# Mutating a nanobody against a bacterial DUF86 domain-containing protein

Target sequence: MSIRHDRDLLEDIISSIEKIESYCEELNYSEFLNDSKTQDAIIRNKEIIGEAVSRVSIELKDNHPEIPWNNIKGTRNRLIHDYSGVNLDILWNIVKDDLPDLYLKITKIK

Starting nanobody: EVQLVESGGGVVQPGGSLRLSCVASRITDIIAMAAWYRQTPGNQRDWLATIYLRGFRRYADSVKGRFTVSRDNAKNTVYLQMNSLRPEDTALYYCRDRVTDYWGQGTLVTVSS

Co-folded model of the target and the binder:
Amino acid sequence: MSIRHDRDLLEDIISSIEKIESYCEELNYSEFLNDSKTQDAIIRNKEIIGEAVSRVSIELKDNHPEIPWNNIKGTRNRLIHDYSGVNLDILWNIVKDDLPDLYLKITKIK
Amino acid sequence: EVQLVESGGGVVQPGGSLRLSCVASRITDIIAMAAWYRQTPGNQRDWLATIYLRGFRRYADSVKGRFTVSRDNAKNTVYLQMNSLRPEDTALYYCRDRVTDYWGQGTLVTVSS
Repeated sequence: MSIRHDRDLLEDIISSIEKIESYCEELNYSEFLNDSKTQDAIIRNKEIIGEAVSRVSIELKDNHPEIPWNNIKGTRNRLIHDYSGVNLDILWNIVKDDLPDLYLKITKIK
Repeated sequence: EVQLVESGGGVVQPGGSLRLSCVASRITDIIAMAAWYRQTPGNQRDWLATIYLRGFRRYADSVKGRFTVSRDNAKNTVYLQMNSLRPEDTALYYCRDRVTDYWGQGTLVTVSS
């Protein structure tokens, strides 16, 4: 029961990362900064990832310490807390560095 | 050591078809976000298509409807099916894994009568 539920959550994480990466296909940093529609879509999918991560069982998280579960949750607060807008440098780094790394690690979970 | 190997290039007449393959050299190295590019002499590499692990696909407008990307995870292989080929499709075609940033060495496609 809990193992099957975790699998659904992992699939949600994978799917949301793939959506984010597809939105940023062909974008350089300058184009990203000027594309508020894509920025909003990324933020929404990042929130979906964070919610799914929060619901993954403690058992699965303990079995996969290579995955930065707490860090994934924490970056949401920094992203939202800066000024009245989104810190676009942080968002870009999440897309370019953090999400590909997470994706590789999540897809290796049996 | 070599991470990605393209194959399937060759000479074909206009209107013809080719299927390119991209395989990871180690069986345990899955190609997570496989992308295809092409390059003509003196130009930058142009992105063509990307396929993700769960099968979501994206295409450049220049090839949409003519090229299809697919994958066989059991064989750790990604394919680019190229139909209705035109002389302007003549190029060196590269496979890339966007997660690891590994590239293949390229396979040449020549479209001529």

The site on this DUF86 protein comprises helical residues Ile14, Ser15, Glu18, Lys19, Glu21, Ser22, Tyr103, Leu104 and Thr107, plus loop residues Glu25 and Glu26. The nanobody meets it with CDR1, CDR2, CDR3 and framework Trp47. Numbering is sequential along each chain, not by an antibody scheme.

All structures and binding outcomes here are computed, not measured. Each design mutates the baseline, the best nanobody so far, beginning with the starting sequence.

## p.Phe56Tyr

Which binds more tightly, the p.Phe56Tyr design or the baseline?

Prediction: Neither; they look about equivalent. Either ring at this CDR2 position rests against target Ser22, and the added hydroxyl finds no partner. Phe56 stays.

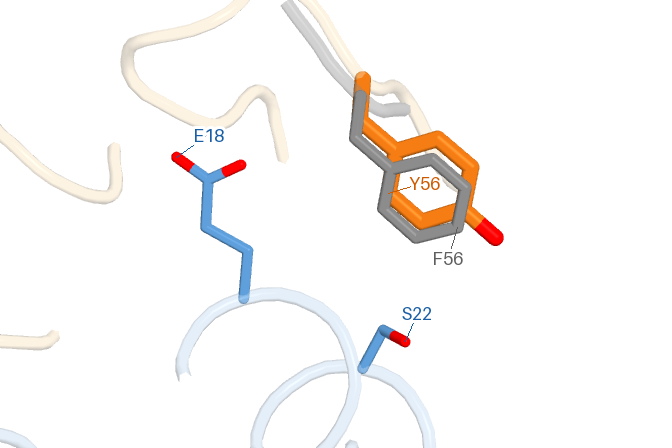
p.Phe56Tyr beside target Glu18 and Ser22, with the old side chain gray, the new one orange and target residues blue. Only one of the repeated predictions is pictured each time, with dashes for its possible hydrogen bonds; the discussion ignores those that don't recur across predictions.

## p.Thr50Tyr and p.Arg58Met

Which way does affinity move with these CDR2 mutations?

Prediction: Downward. In the baseline, Thr50 hydrogen-bonds to target Glu25, and Arg58 to the backbone of target Ser22. The new design cannot be placed reliably. A tyrosine may be too bulky at 50, but neither mutation is isolated, and both are dropped.

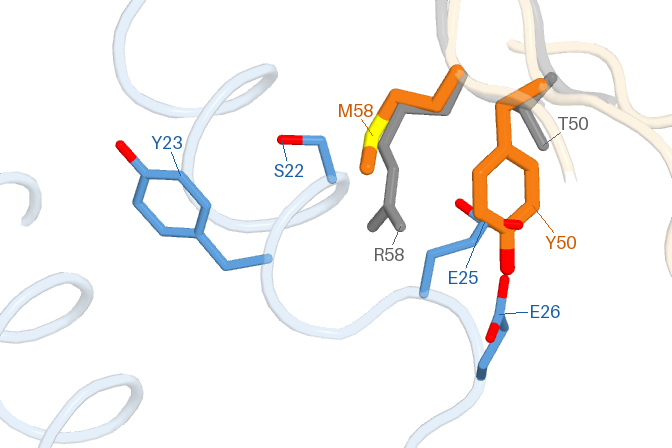
p.Thr50Tyr and p.Arg58Met, overlaid on the baseline pose near target Ser22 and Glu25.

## p.Arg58Ser and p.Arg98Lys

What does this pair do to target engagement?

Prediction: Probably strengthens it. In CDR2, Ser58 gives up arginine's hold on target Ser22 and only grazes target Glu25. In CDR3, Lys98 keeps the salt bridge to Glu25 but loses the one to target Glu21. These thinner contacts do not explain the gain. Both mutations join the baseline.

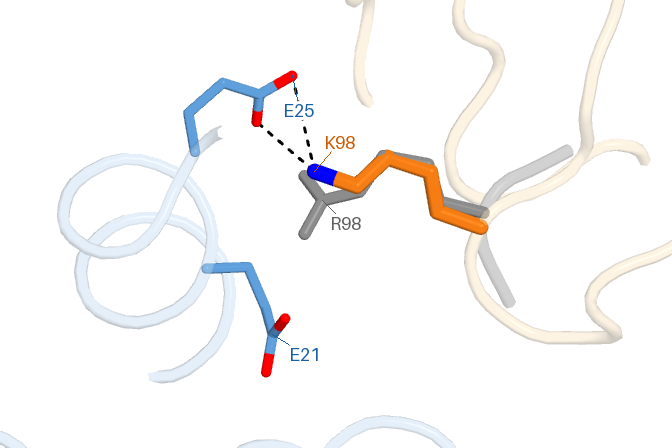
p.Arg98Lys beside target Glu21 and Glu25.

## p.Val99Ala

Is p.Val99Ala beneficial, detrimental or neutral?

Prediction: Beneficial. Val99 in CDR3 presses against target Pro100 and Leu104, which alanine merely brushes, and nanobody Arg54 gains packing against target Glu18. The smaller side chain may let the nanobody settle more comfortably. Ala99 is carried forward.

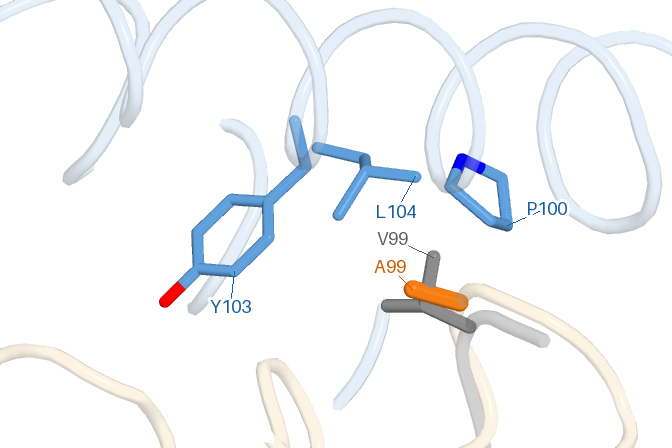
p.Val99Ala beside target Pro100, Tyr103 and Leu104.

## p.Ala32Leu, p.Tyr52Asn, p.Arg54Lys and p.Thr100Phe

Would this design bind any differently from the baseline?

Prediction: Yes, far more weakly, with no dependable pose. Baseline Tyr52 in CDR2 lies against target Glu18, Glu21 and Tyr103 and hydrogen-bonds to Glu25 and the Ser22 backbone. Asparagine is probably too short to do the same, though the other mutations may contribute. None is kept.

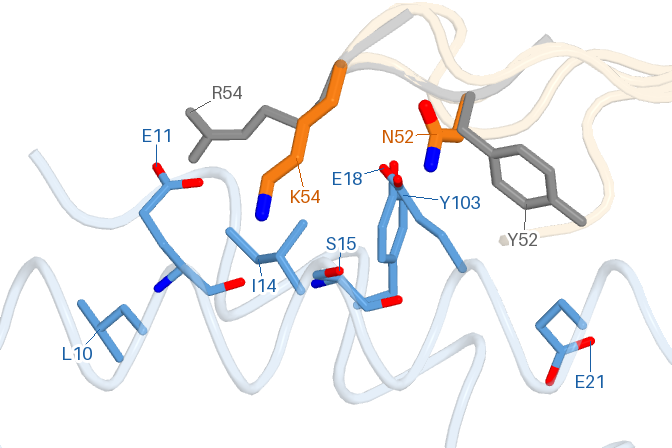
p.Tyr52Asn and p.Arg54Lys, overlaid on the baseline pose near target Glu11, Glu18 and Glu21.

## p.Tyr52Ile, p.Leu53Gln, p.Arg54Ser and p.Phe56Leu

Would binding suffer with these CDR2 mutations?

Prediction: Yes, severely. They replace Tyr52's hydrogen-bonding ring, Leu53's greasy contact with target Tyr103 and Thr107, Arg54's salt bridge to target Glu11, and Phe56's ring over target Glu18 and Ser22. The pose becomes uncertain, no single cause stands out, and the baseline holds.

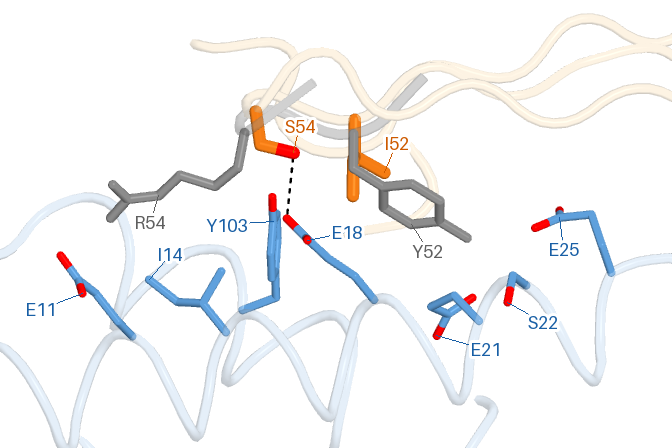
p.Tyr52Ile and p.Arg54Ser near target Glu11, Glu18 and Glu25.

## p.Tyr52Phe and p.Lys98Glu

Which binds more tightly, this design or the baseline?

Prediction: The baseline, by a wide margin, so it stays. Both original residues bond to target Glu25. Phenylalanine lacks the hydroxyl, and glutamate turns an attraction into a likely repulsion. Either could explain why no convincing pose emerges.

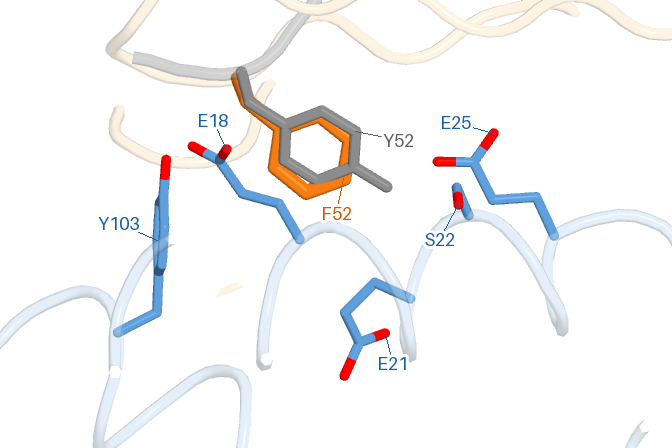
p.Tyr52Phe near target Glu21, Ser22 and Glu25.

## p.Arg54Ala and p.Phe56Trp

In which direction does this pair shift affinity?

Prediction: Downward. Ala54 loses the salt bridge to target Glu11 and the packing against Ile14 and Glu18, holding Glu18 only by a backbone hydrogen bond. Trp56 gains a hydrogen bond to target Ser22 but leaves Glu18. Thinner coverage of Glu18 may be the cost, and both are discarded.

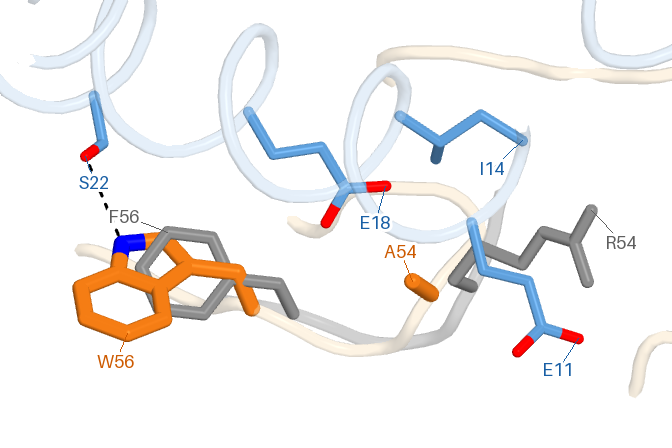
p.Arg54Ala and p.Phe56Trp near target Glu11, Glu18 and Ser22.

## p.Ala32Ile and p.Met33Tyr

How do these CDR1 mutations affect engagement?

Prediction: It is probably much weaker. Baseline Ala32 touches target Tyr103, while flexible Met33 fits against target Glu21, Pro100 and Tyr103. A branched side chain and a rigid ring may crowd this patch, though the complex is too uncertain to tell. The baseline is unchanged.

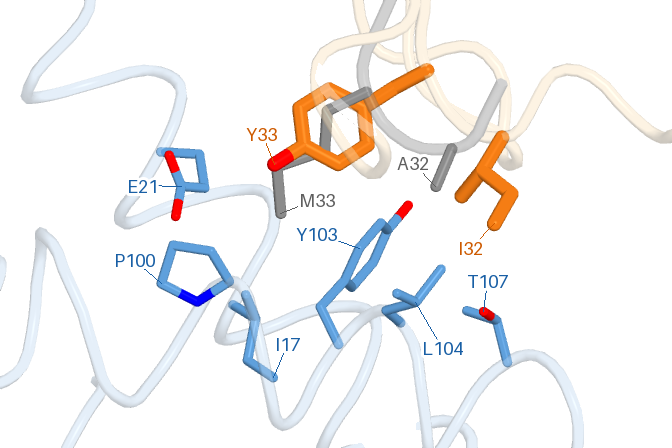
p.Ala32Ile and p.Met33Tyr near target Glu21, Pro100 and Tyr103.

## p.Ala32Phe, p.Arg54Lys, p.Phe56Tyr and p.Lys98Arg

Which label fits this set: beneficial, detrimental or neutral?

Prediction: Strongly detrimental. Phe32 extends from target Tyr103 to Leu104 and Thr107, Lys54 still pairs with target Glu11, and Arg98 regains target Glu21. Meanwhile, Tyr56 leaves target Glu18 and nanobody Met33 loses target Pro100. The contacts hardly explain so large a drop, and the set is rejected.

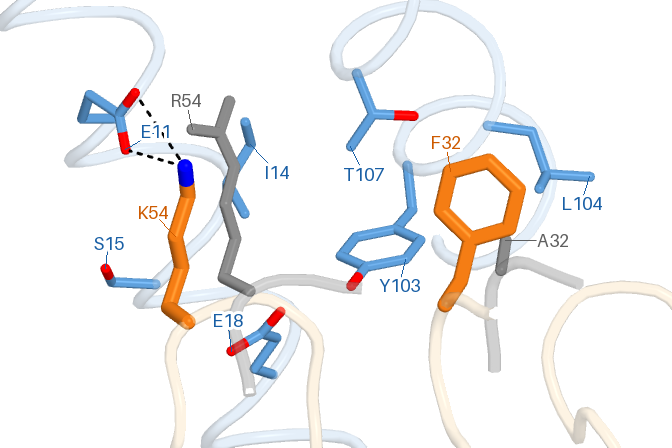
p.Ala32Phe and p.Arg54Lys near target Glu11, Glu18 and Tyr103.

## p.Arg54Thr

Would p.Arg54Thr change how strongly the nanobody binds?

Prediction: Yes, it binds far more strongly. Arginine reaches out to target Glu11 and Ile14. Threonine abandons both, instead hydrogen-bonding to target Glu18 while still packing against it. A short polar side chain plausibly costs less to hold still than a long, flexible one. Thr54 enters the baseline.

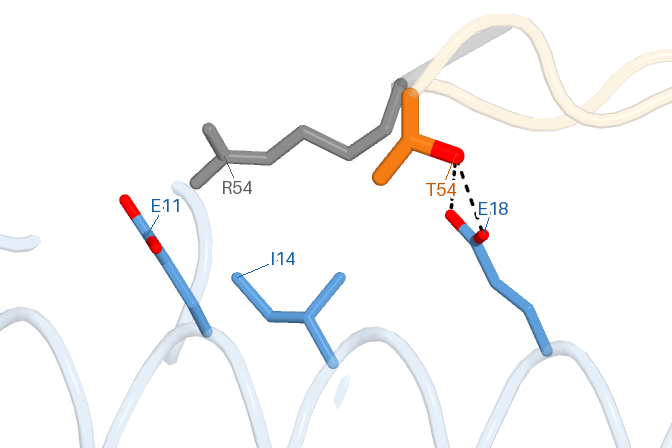
p.Arg54Thr beside target Glu11, Ile14 and Glu18.

## p.Met33Phe and p.Thr54Tyr

If these mutations were made, would binding suffer?

Prediction: Yes, badly. Rings replace Met33, which nestles against target Glu21, Pro100 and Tyr103, and Thr54, which grips target Glu18. Either may be too large, and the design finds no trustworthy placement. Neither is retained.

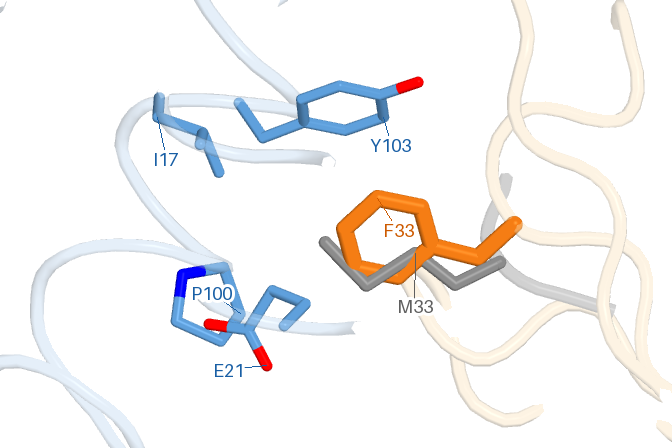
p.Met33Phe near target Glu21, Pro100 and Tyr103.

## p.Leu53Trp and p.Ser58Ala

Between this design and the baseline, which binds more tightly?

Prediction: The baseline, by far, and it stands. There, Leu53 lies against target Tyr103 and Thr107, and Ser58 now hydrogen-bonds to target Glu25. Tryptophan's bulk or the missing hydroxyl could be responsible, but the new pose is unresolved.

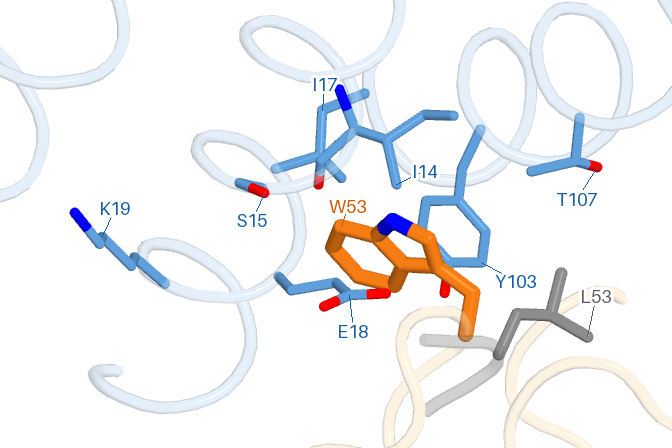
p.Leu53Trp, overlaid on the baseline pose near target Glu18, Tyr103 and Thr107.

## p.Arg57Lys

Which way does affinity move with p.Arg57Lys?

Prediction: Nowhere much. Neither side chain at this CDR2 position makes lasting contact with the target, and the charge is conserved. Arg57 remains.

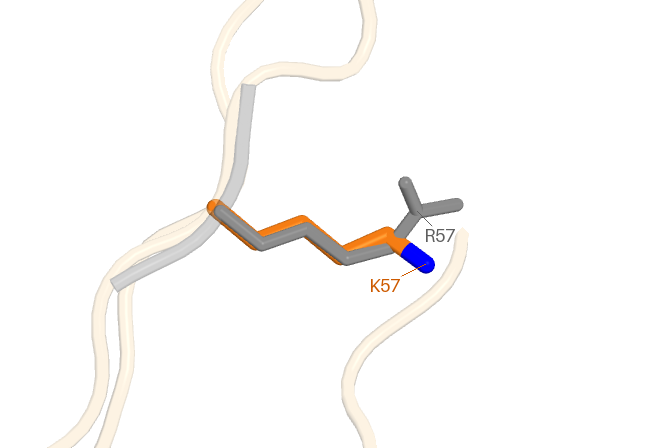
p.Arg57Lys, with no target residue close enough to draw.

## p.Thr28Ile, p.Ala34Gly, p.Phe56Leu and p.Ser58Lys

What follows for target engagement from this combination?

Prediction: Probably weaker engagement. Leu56 keeps target Glu18 but loses Ser22. Lys58 trades serine's hydrogen bond with target Glu25 for one with the Ser22 backbone. CDR1 positions 28 and 34 stay off the interface, though glycine could loosen the loop. The cause is unclear, and nothing is carried forward.

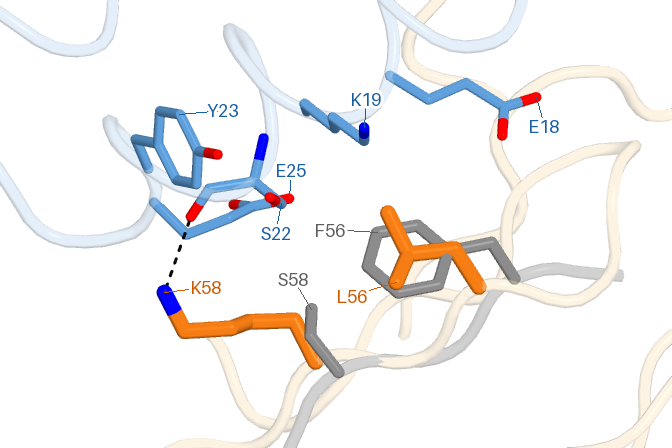
p.Phe56Leu and p.Ser58Lys near target Glu18, Ser22 and Glu25.

## p.Phe56Trp and p.Lys98Asn

Is this pair beneficial, detrimental or neutral?

Prediction: Highly detrimental. Trp56 only skims target Glu18 and Ser22, where phenylalanine packs, and uncharged Asn98 forfeits the salt bridge to target Glu25. Both losses may matter on this acidic surface, and the baseline stays.

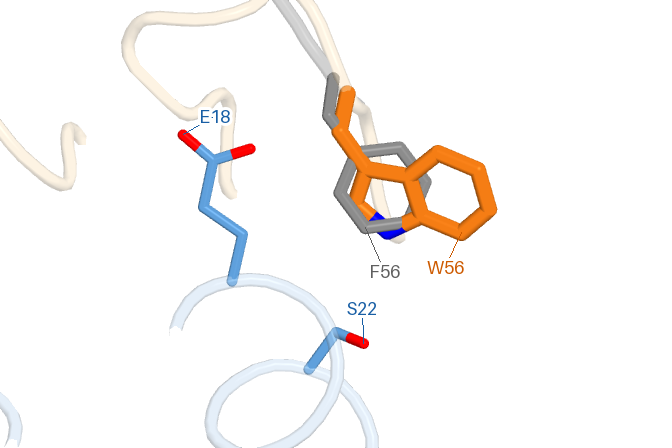
p.Phe56Trp beside target Glu18 and Ser22.

## p.Ala32Leu, p.Phe56Leu, p.Thr100Arg and p.Asp101Asn

Would these mutations leave binding any different?

Prediction: Yes, stronger. Leu32 spans target Tyr103 and Thr107, while nanobody Leu53 leaves them for a backbone hydrogen bond with target Glu18. Leu56 shifts from target Ser22 to Lys19, keeping Glu18, and nanobody Ala99 gains target Tyr103.

In CDR3, Arg100 only brushes target Leu104 and Asn101 has no stable contact, but their more positive charge may suit the acidic site. Both leucines also appear in earlier designs that fare worse, and no mutation can be credited alone. All join the baseline.

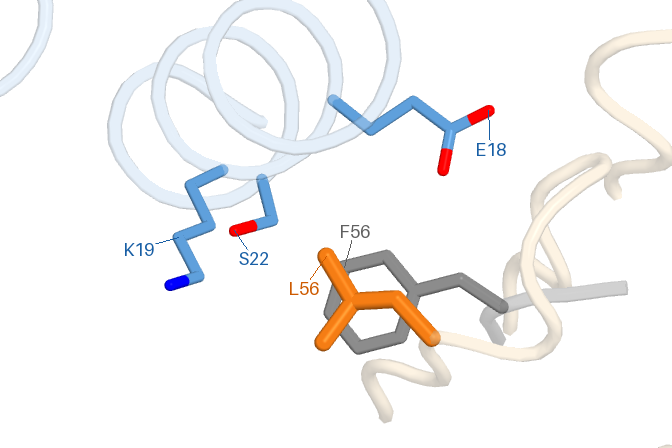
p.Phe56Leu beside target Glu18, Lys19 and Ser22.

## p.Leu32Val

Would binding suffer with p.Leu32Val?

Prediction: Yes. Valine keeps target Tyr103, even adding a backbone hydrogen bond, but falls short of Thr107. Nanobody Leu53 returns to those residues, while Leu56 loses target Lys19 and Ala99 loses Tyr103. Leucine's reach and shape seem to support a better seating, so it stays.

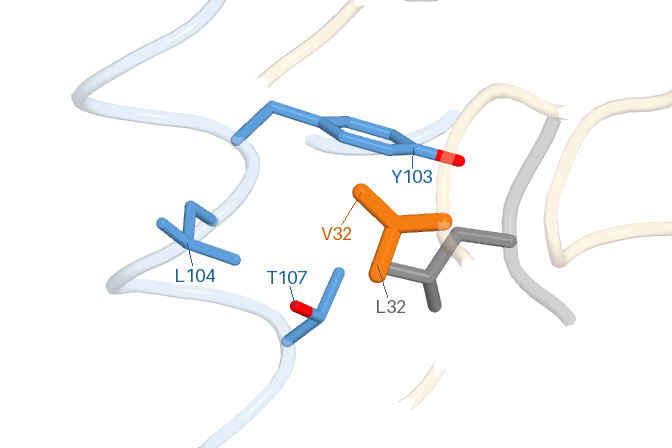
p.Leu32Val beside target Tyr103, Leu104 and Thr107.

## p.Thr50Ile, p.Tyr52Ile, p.Leu53Arg and p.Leu56Met

Which binds more tightly, this CDR2 design or the baseline?

Prediction: The baseline, by a long way. The isoleucines remove the hydroxyls that bond to target Glu25, while the other mutations alter residues beside target Glu18. Lost hydrogen bonds are a plausible cause, but no reliable pose confirms it. The set is dropped.

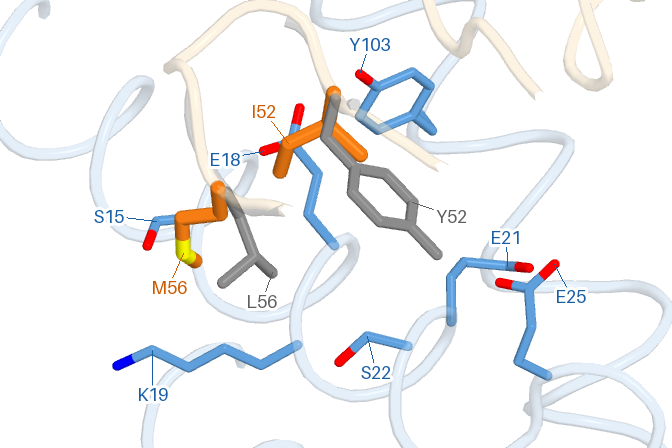
p.Tyr52Ile and p.Leu56Met, overlaid on the baseline pose near target Glu18, Lys19 and Glu25.

## What the predictions favor

The best design carries p.Ala32Leu, p.Arg54Thr, p.Phe56Leu, p.Arg58Ser, p.Arg98Lys, p.Val99Ala, p.Thr100Arg and p.Asp101Asn. It has a confidently modelled interface and is predicted to bind far better than the starting nanobody.

Final sequence: EVQLVESGGGVVQPGGSLRLSCVASRITDIILMAAWYRQTPGNQRDWLATIYLTGLRSYADSVKGRFTVSRDNAKNTVYLQMNSLRPEDTALYYCRDKARNYWGQGTLVTVSS

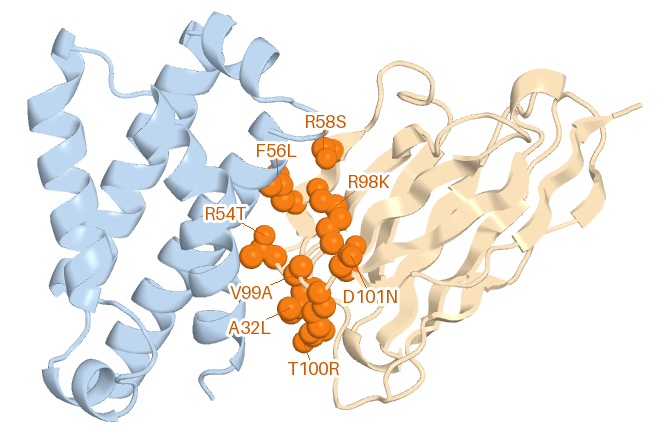
The final complex, with the target pale blue, the nanobody pale orange and side chains that differ from the start as orange spheres.

The predictions favor surrounding target Glu25 with hydrogen-bond donors and a positive charge, supplied by nanobody Trp47, Thr50, Tyr52 and Lys98. At target Glu18, they favor short, polar Thr54 over an arginine reaching for Glu11, with Leu56 packing alongside. Around target Tyr103, they favor moderate hydrophobic side chains at nanobody positions 32 and 33, namely leucine and methionine, and a small alanine at 99.

The changes to avoid are valine at nanobody position 32 and, on evidence from combined mutations only, replacing Thr50 or Tyr52, removing the positive charge at 98, or putting rings at 32, 33, 53 or 54. Extra contacts alone do not ensure better predicted binding here.